The target is the DUF1795 domain-containing protein from an unclassified member of the Armatimonadota; the sequence shown may be one domain of it.

Target sequence: MTALLLGLATVPAWNENPVGVAAQWPQPPQARELATGTSFNQRFAYELVQGSAIYRVDMMELKPEALTGRNDIQLLDTGMRGAETLKQFRPLRVTTTRVDAHMARRWDVQVDKGPLIRHLLVVKRPWMVHALYIGDKQDADTKATNEFFGSLKINTPQQ

Starting binder, a 64-residue minibinder and the first baseline: MPKFGGDKSDKKYVEKLLDTVFEKLPKPYKVALVYLYYKLSKGLYSDAAVSLYDIVTDYIEENK

The two are predicted to dock like this:
């Protein structure tokens, strides 16, 4: 806990991620800082490559300008926009739900003759948290993949 | 959130490329290509460049 005082440029490990997300990974992920562009104050990726399967959680802290005048559904809609770029990435089984108290959306993308992408996007203002799996459809319902998505928690701190 | 490929002709080209190549690719390359596209669609260009480099170097190594 005290070892990080000198490493301000260091990306926090998963167990110390800035949003307080908990999830069960098949193996510990690698952490990376991502480019923020003009829309984000901070952006991190947590990634595990396991054979031909990919598990990833992105965390994006939105600037106030990106939040103002938008409700949570609008933020989720914007985060899904990649699905509108190619016919192969059309969302399937779209469900608006919650992760703890936070508005969330799940959807799958089945790339024709290709992998399945499973998405879970969560709004915890000022953050967006985006969990995804890319891999074979047959492996999308394994214990490891179901635990990755099913265990995801975003706890509200006590006063 | 950043966009990938604001030009519709680029979109059609990528769609045709995906349709043409997927049947012939081994599974790891299919996953890697889809992951590359995902990163581009999120404006993660540096992250995507590493993926592209890895895809290309793996392909060259397999076909020496």
């Amino acid at each position: 806990m005290t070892a990080l005082l000198l490493g301000l440029a260091t990306v926090p490990a998963w167990n110390e991620n800035p949003v307080g997300v908990a999830a069960q990974w098949p193996q510990p992920p690698q952490a990376r800082e991502l480019a923020t562009g003009t829309s984000f104050n901070q952006r991190f990726a947590y990634e595990l490559v396991q054979g031909s399967a990919i598990y990833r959680v992105d965390m994006m802290e939105l600037k106030p300008e990106a939040l103002t005048g938008r409700n949570d559904i609008q933020l989720l809609d914007t985060g899904m926009r990649g699905a509108e770029t190619l016919k192969q990435f059309r969302p399937l089984r779209v469900t608006t739900t919650r992760v703890d108290a936070h508005m969330a959306r799940r959807w799958d993308v089945q790339v024709d003759k290709g992998p399945l992408i499973r998405h879970l996007l969560v709004v915890k203002r000022p953050w967006m948290v985006h969990a995804l799996y890319i891999g074979d459809k047959q492996d999308a319902d394994t214990k490891a993949t179901n635990e990755f998505f099913g265990s995801l928690k975003i706890n509200t701190p006590q006063q | 959130m950043p966009k990938f490929g604001g030009d519709k002709s680029d979109k059609k080209y990528v769609e045709k490329l995906l349709d043409t190549v997927f049947e012939k690719l081994p599974k790891p390359y299919k996953v890697a290509l889809v992951y590359l596209y995902y990163k581009l669609s999120k404006g993660l260009y540096s992250d995507a460049a590493v993926s592209l480099y890895d895809i290309v170097t793996d392909y060259i190594e397999e076909n020496k």

Every complex described here is a predicted structure, and every verdict on binding is computed from such predictions; nothing has been measured.

The first step is Y35A, in helix 2 of the binder. In the baseline, Y35 hydrogen-bonds to the target's E47 and R56 and packs against E47, I54, R56 and I134. According to the structural model, Y35A greatly decreases predicted binding to the target. The variant has no reliably modelled placement, so its new contacts can't be read. Alanine has neither the ring nor the hydroxyl, so the likely cause is the loss of both packing and hydrogen bonds. The baseline stays as it was.

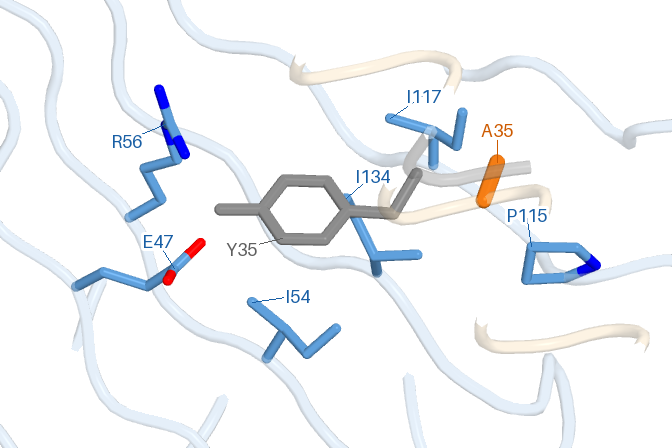
Close-up of Y35A, with the old side chain in gray, the new one in orange and target residues E47, I54, R56, P115, I117 and I134 in blue. Only one of the repeated predictions is pictured each time, with dashes for its possible hydrogen bonds; some don't hold up in repeat predictions, and the text doesn't count them.

The next replacement, L44D, is in the loop after helix 2, where L44 rests on the target's L34 and R43. With L44D introduced, the predicted affinity of the binder for the target holds about steady. D44 gives up the contact with L34 but forms a salt bridge with R43. Nearby, K39 gains a salt bridge with E47, while K42 loses its hydrogen bonds to R43 and to the backbone of G79. Gains and losses plausibly offset each other. L44 remains in the baseline.

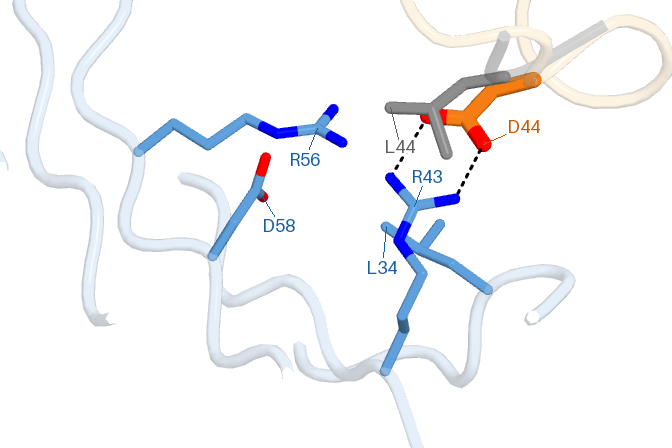
Close-up of L44D, showing target residues L34, R43, R56 and D58.

M1Y changes the first residue of the binder, in a loop where M1 has no lasting contact with the target. Annotation for the binder: M1Y makes it bind the target no differently, as far as the model can tell. Y1 finds no lasting contact either. A large aromatic side chain can add little to an interface it doesn't reach, which probably explains the result. M1 is kept.

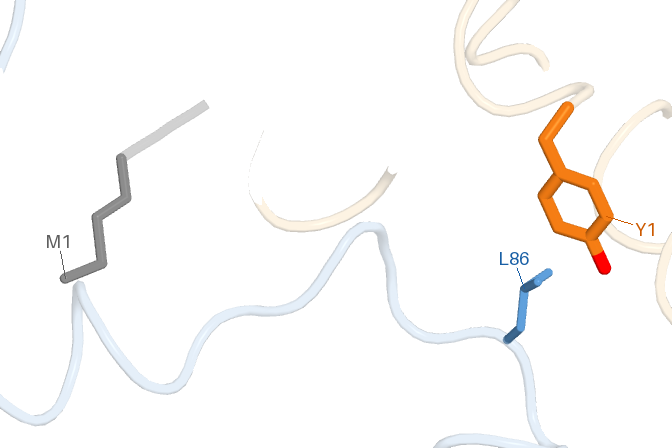
Close-up of M1Y, with the old binder laid onto the new pose and target residue L86 shown.

K27F concerns the start of helix 2. K27 packs against the target's D136 and forms a salt bridge with it. K27F likely disfavors complex formation, and the predicted loss is large. The model gives no dependable position for the variant, so what F27 might touch is unknown. Phenylalanine carries no charge and can't replace the salt bridge, which is the likeliest reason for the drop. K27 stays.

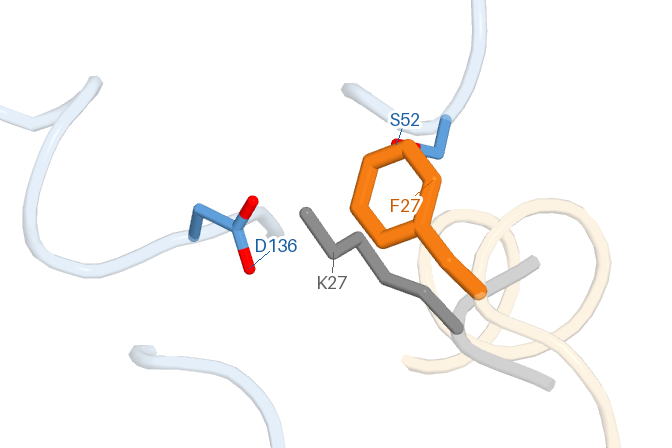
Close-up of K27F, with the variant laid onto the earlier design's pose and target residues S52 and D136 shown.

The next step returns to position 44 with L44I. The baseline still has L44, packed on the target's L34 and R43. Variant L44I behaves as an improved binder in the predictions, by a plain margin. I44 packs on the same two residues. Elsewhere, E15 gains a hydrogen bond to T85, L18 now packs on F89, and K39 no longer sits close to the like-charged R32. Those shifts may contribute, though the contacts of residue 44 itself don't explain the gain. I44 enters the baseline.

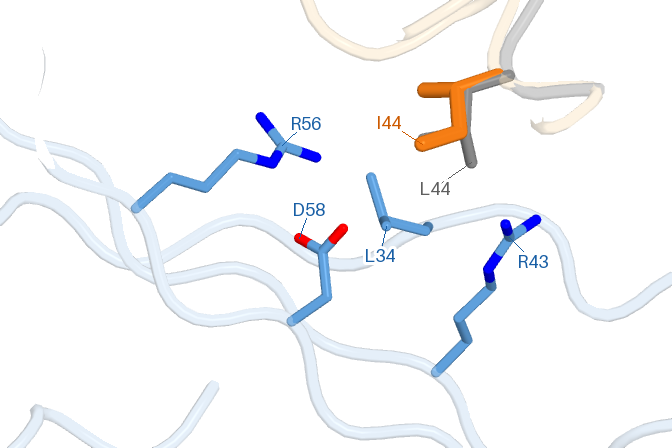
Close-up of L44I, showing target residues L34, R43, R56 and D58.

V31L lies in helix 2, where V31 packs against the target's S52, I54 and P115. The short version for V31L: likely much worse binding. No trustworthy pose comes out of the model, so the contacts of L31 can't be described. Both side chains are greasy, so polarity isn't the issue; leucine's extra length may be too much for the space available. V31 is retained.

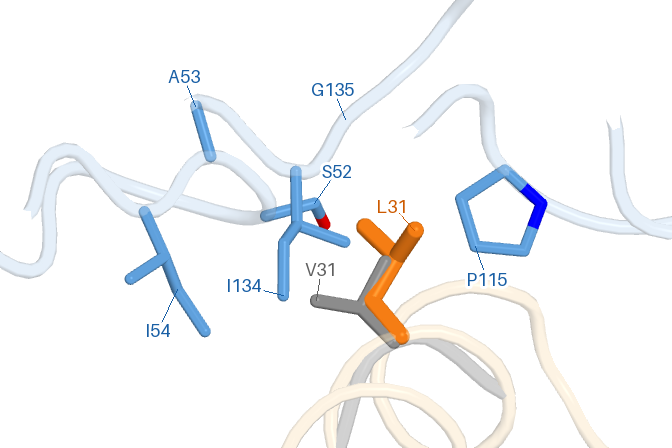
Close-up of V31L, with the variant laid onto the earlier design's pose and target residues S52, A53, I54, P115, I134 and G135 shown.

Y37V is also in helix 2. In the current baseline, Y37 packs on the target's L86 and F89. According to the structural model, Y37V strongly decreases predicted binding to the target. V37 has no lasting contact, and the whole pose shifts. E15 loses its hydrogen bond to T85, and L18 loses its packing on F89. Valine is much smaller than tyrosine and has no ring, so it probably can't cover L86 and F89. Y37 stays in the baseline.

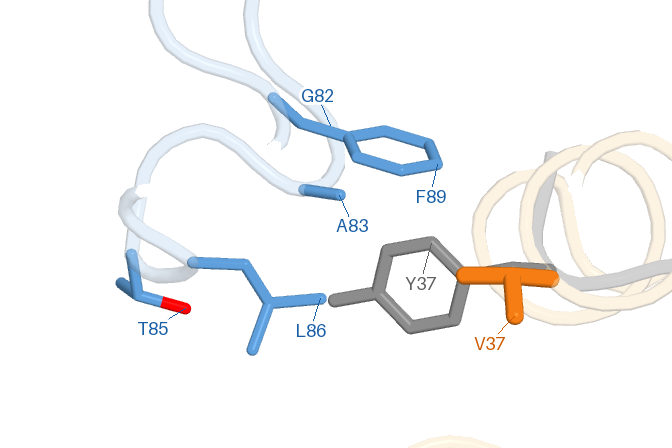
Close-up of Y37V, showing target residues G82, A83, T85, L86 and F89.

F22Y adds a single hydroxyl to a residue in helix 1. F22 packs against the target's V111 and G114. With F22Y introduced, the predicted affinity of the binder for the target falls steeply. The modelled placement is too uncertain to list contacts for Y22. The ring is kept, so the added polar group, or the room it needs, is the likely problem beside nonpolar V111. F22 is kept.

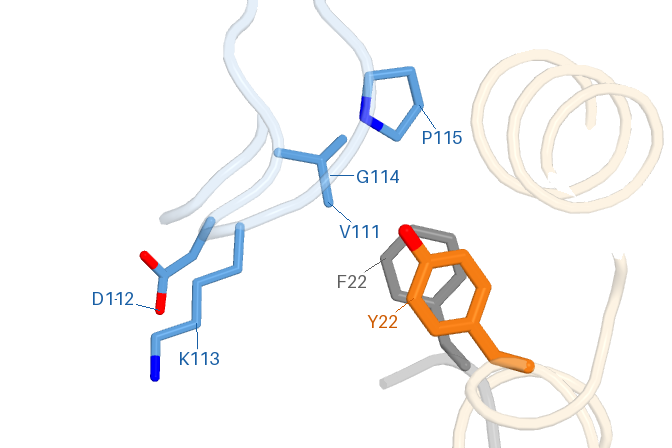
Close-up of F22Y, showing target residues V111, D112, K113, G114 and P115.

K11V is near the start of helix 1. K11 has no steady contact with the target in the current baseline. Annotation for the binder: K11V makes it bind the target far worse, by prediction. The variant isn't placed with any certainty, and since K11 touches nothing consistently beforehand, the contacts offer no explanation. K11 remains.

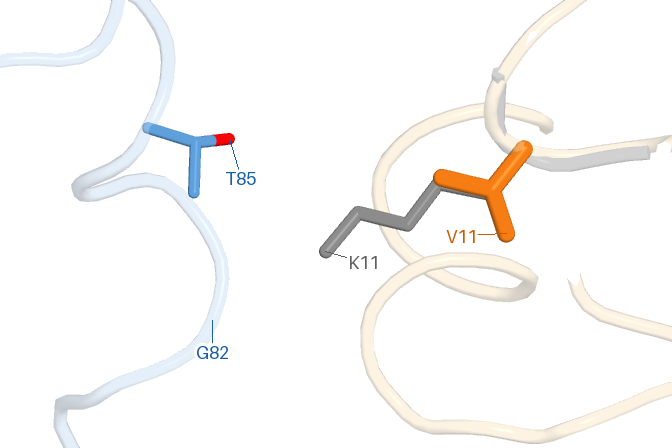
Close-up of K11V, with the variant laid onto the earlier design's pose and target residues G82 and T85 shown.

V50K puts a lysine in helix 3, at a position where V50 has no steady contact with the target. V50K likely favors complex formation, with a plain predicted gain. K50 doesn't touch the target either. The one recorded change is that the binder's E23 comes near the target's D112, and two negative charges close together would not be expected to help. The contacts therefore leave the gain unexplained. K50 joins I44 in the baseline.

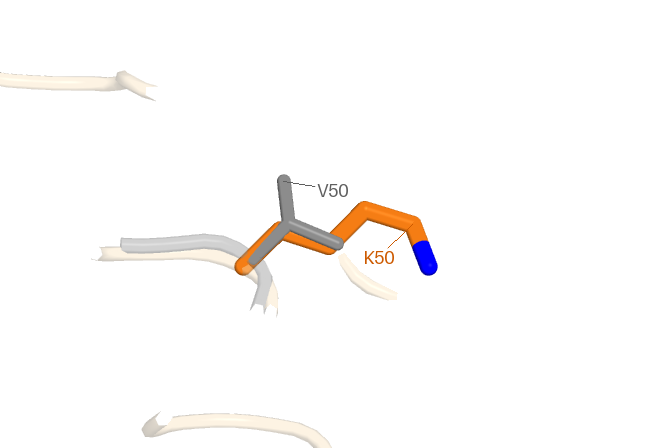
Close-up of V50K, where no target residue is close enough to be drawn.

E15T is in helix 1. E15 hydrogen-bonds to the target's T85 and packs on L86. Variant E15T behaves as a compromised binder in the predictions, a plain loss rather than a large one. T15 still packs on L86, but the hydrogen bond to T85 is gone, and the neighboring L18 loses its own contact with L86. Threonine is shorter and uncharged, so it probably can't make up for what glutamate does here. E15 stays.

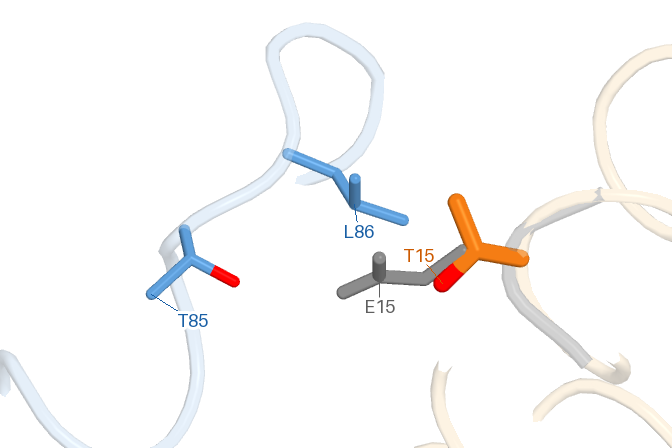
Close-up of E15T, showing target residues T85 and L86.

F22T returns to the helix 1 phenylalanine that packs on the target's V111 and G114. The short version for F22T: likely far worse binding. Again the model can't settle where the variant sits, and contacts for T22 are unavailable. Threonine is small and partly polar, so the likely cost is the loss of a broad greasy surface against V111. F22 is still the baseline residue.

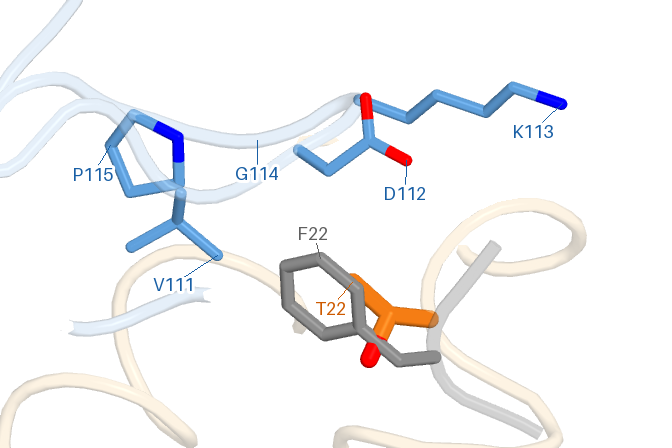
Close-up of F22T, with the variant laid onto the earlier design's pose and target residues V111, D112, K113, G114 and P115 shown.

L18F is one turn of helix 1 before F22. L18 packs on the target's L86 and F89. According to the structural model, L18F increases predicted binding to the target by a plain margin. F18 packs on the same two residues, and its backbone now hydrogen-bonds to Q88. V34 also gains packing on I134, and E23 is no longer close to D112. The larger aromatic surface probably suits the greasy pair L86 and F89. F18 enters the baseline, alongside I44 and K50.

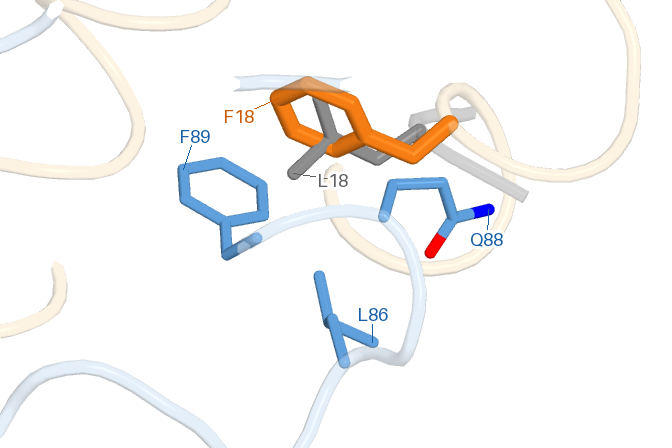
Close-up of L18F, showing target residues L86, Q88 and F89.

I44W tests a much larger side chain in the loop, where I44 packs on the target's L34 and R43. With I44W introduced, the predicted affinity of the binder for the target drops sharply. W44 packs on R43, D58 and M60 but no longer on L34. K11 gains contacts with T85 and L86, yet F18 loses its backbone hydrogen bond to Q88, K30 its packing on K113, and Y38 its hydrogen bond to D58. Tryptophan is probably too bulky for this spot. I44 stays.

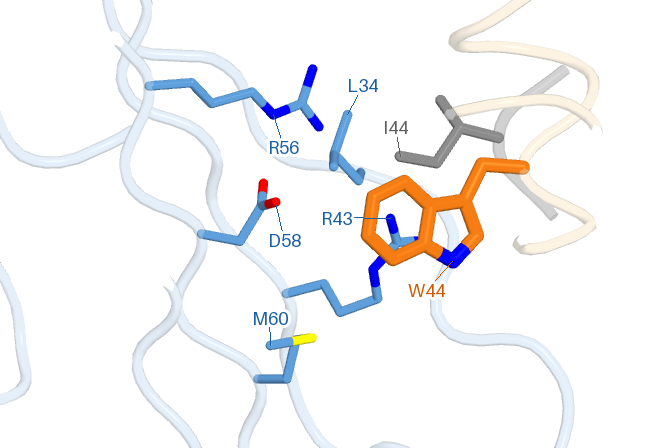
Close-up of I44W, showing target residues L34, R43, R56, D58 and M60.

V31L is tried a second time, now on a baseline carrying I44, K50 and F18. V31 still packs on the target's S52, I54 and P115. Annotation for the binder: V31L makes it bind the target much worse, again by prediction. This time the pose is readable: L31 keeps all three contacts and adds I134. However, V34 loses I134, and F18 loses its backbone hydrogen bond to Q88. The longer side chain may be crowding its neighbors. V31 is retained.

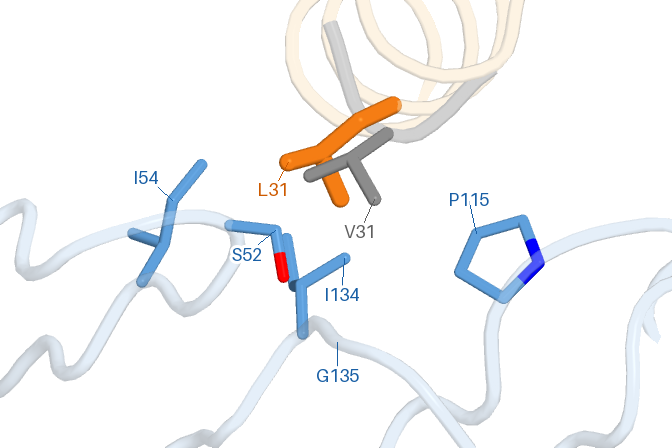
Close-up of V31L on the later baseline, showing target residues S52, I54, P115, I134 and G135.

E23W is near the end of helix 1, where E23 packs against the target's K113. E23W likely disfavors complex formation, and the predicted loss is large. The variant's position can't be modelled with assurance. Glutamate's negative charge suits a neighboring lysine; tryptophan is neutral and far bulkier, and either difference could be at fault. E23 remains.

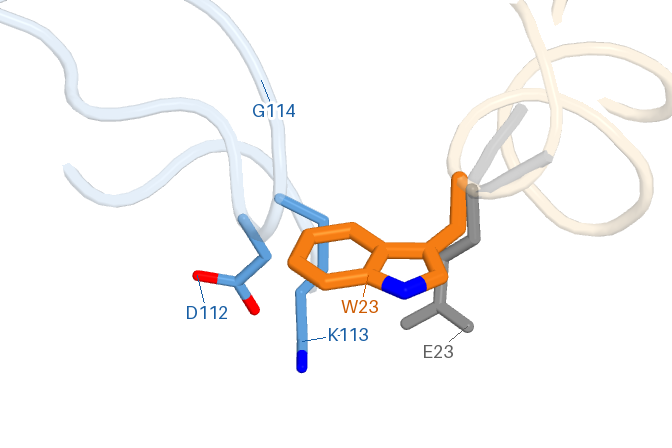
Close-up of E23W, with the variant laid onto the earlier design's pose and target residues D112, K113 and G114 shown.

F22L keeps position 22 greasy but removes the ring that packs on the target's V111 and G114. Variant F22L behaves as a badly compromised binder in the predictions. The model offers no firm pose, so L22 has no contacts to report. Leucine is hydrophobic, so greasiness alone seems not to be enough; the flat aromatic ring probably matters too. F22 stays.

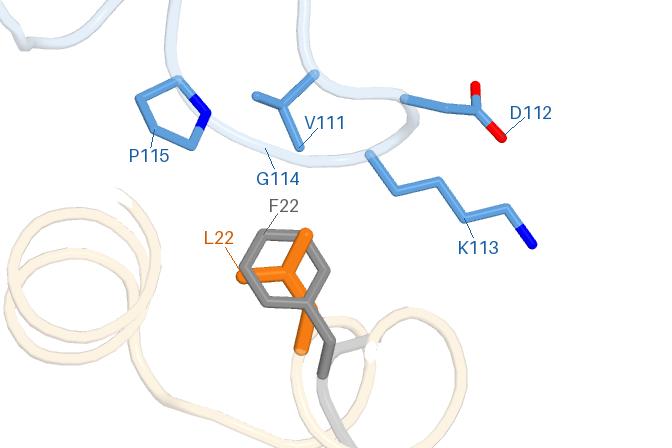
Close-up of F22L, showing target residues V111, D112, K113, G114 and P115.

S41D is toward the end of helix 2, where S41 packs on the target's A83. The short version for S41D: likely much worse binding. The variant has no settled placement, so any contacts of D41 are unknown. A charged, larger side chain is probably a poor match for small, nonpolar A83. S41 is kept.

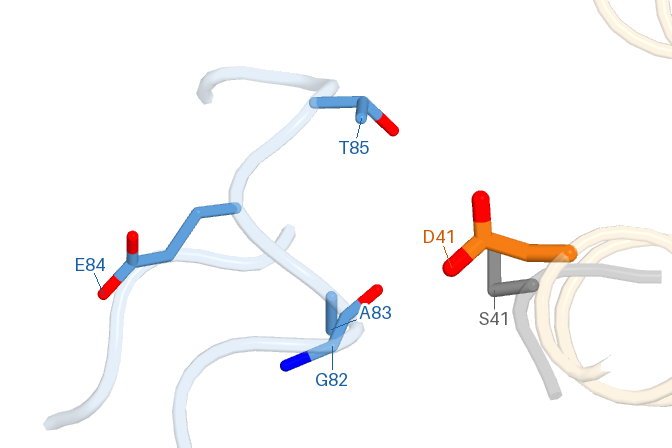
Close-up of S41D, showing target residues G82, A83, E84 and T85.

The best design overall is therefore the baseline with L44I, V50K and L18F, predicted to bind far better than the starting binder.

Final binder: MPKFGGDKSDKKYVEKLFDTVFEKLPKPYKVALVYLYYKLSKGIYSDAAKSLYDIVTDYIEENK

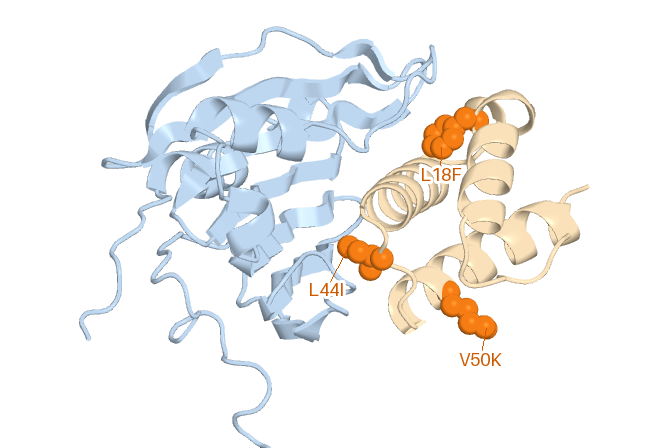
The whole final complex, with the target in pale blue, the binder in pale orange and the side chains that differ from the start as orange spheres.

Taken together, the predictions favor a binder that presents a greasy, partly aromatic face edged with well-placed polar and charged groups. Position 22 carries much of the interface and appears to need phenylalanine itself: a hydroxyl, a small side chain and a ringless one all fare far worse. Position 18 gains from phenylalanine over leucine against L86 and F89, and position 37 should keep its tyrosine beside the same pair rather than shrink to valine. Y35 should keep both its ring and its hydroxyl, facing E47, I54, R56 and I134. Position 31 favors compact valine, since leucine fails on two different baselines. At position 44, isoleucine does best, aspartate matches leucine, and tryptophan is too much.

Charge matters at the edges. K27 is best left to pair with D136, E23 to sit by K113, and E15 to stay near T85 and L86, while S41 should remain small and uncharged beside A83. Things to avoid are trimming the aromatic residues, adding bulk where the fit is close, and removing a charge that faces its opposite. Two results carry a caution: V50K helps and K11V hurts without any contact that explains why, so they are observations about these predictions rather than rules of chemistry.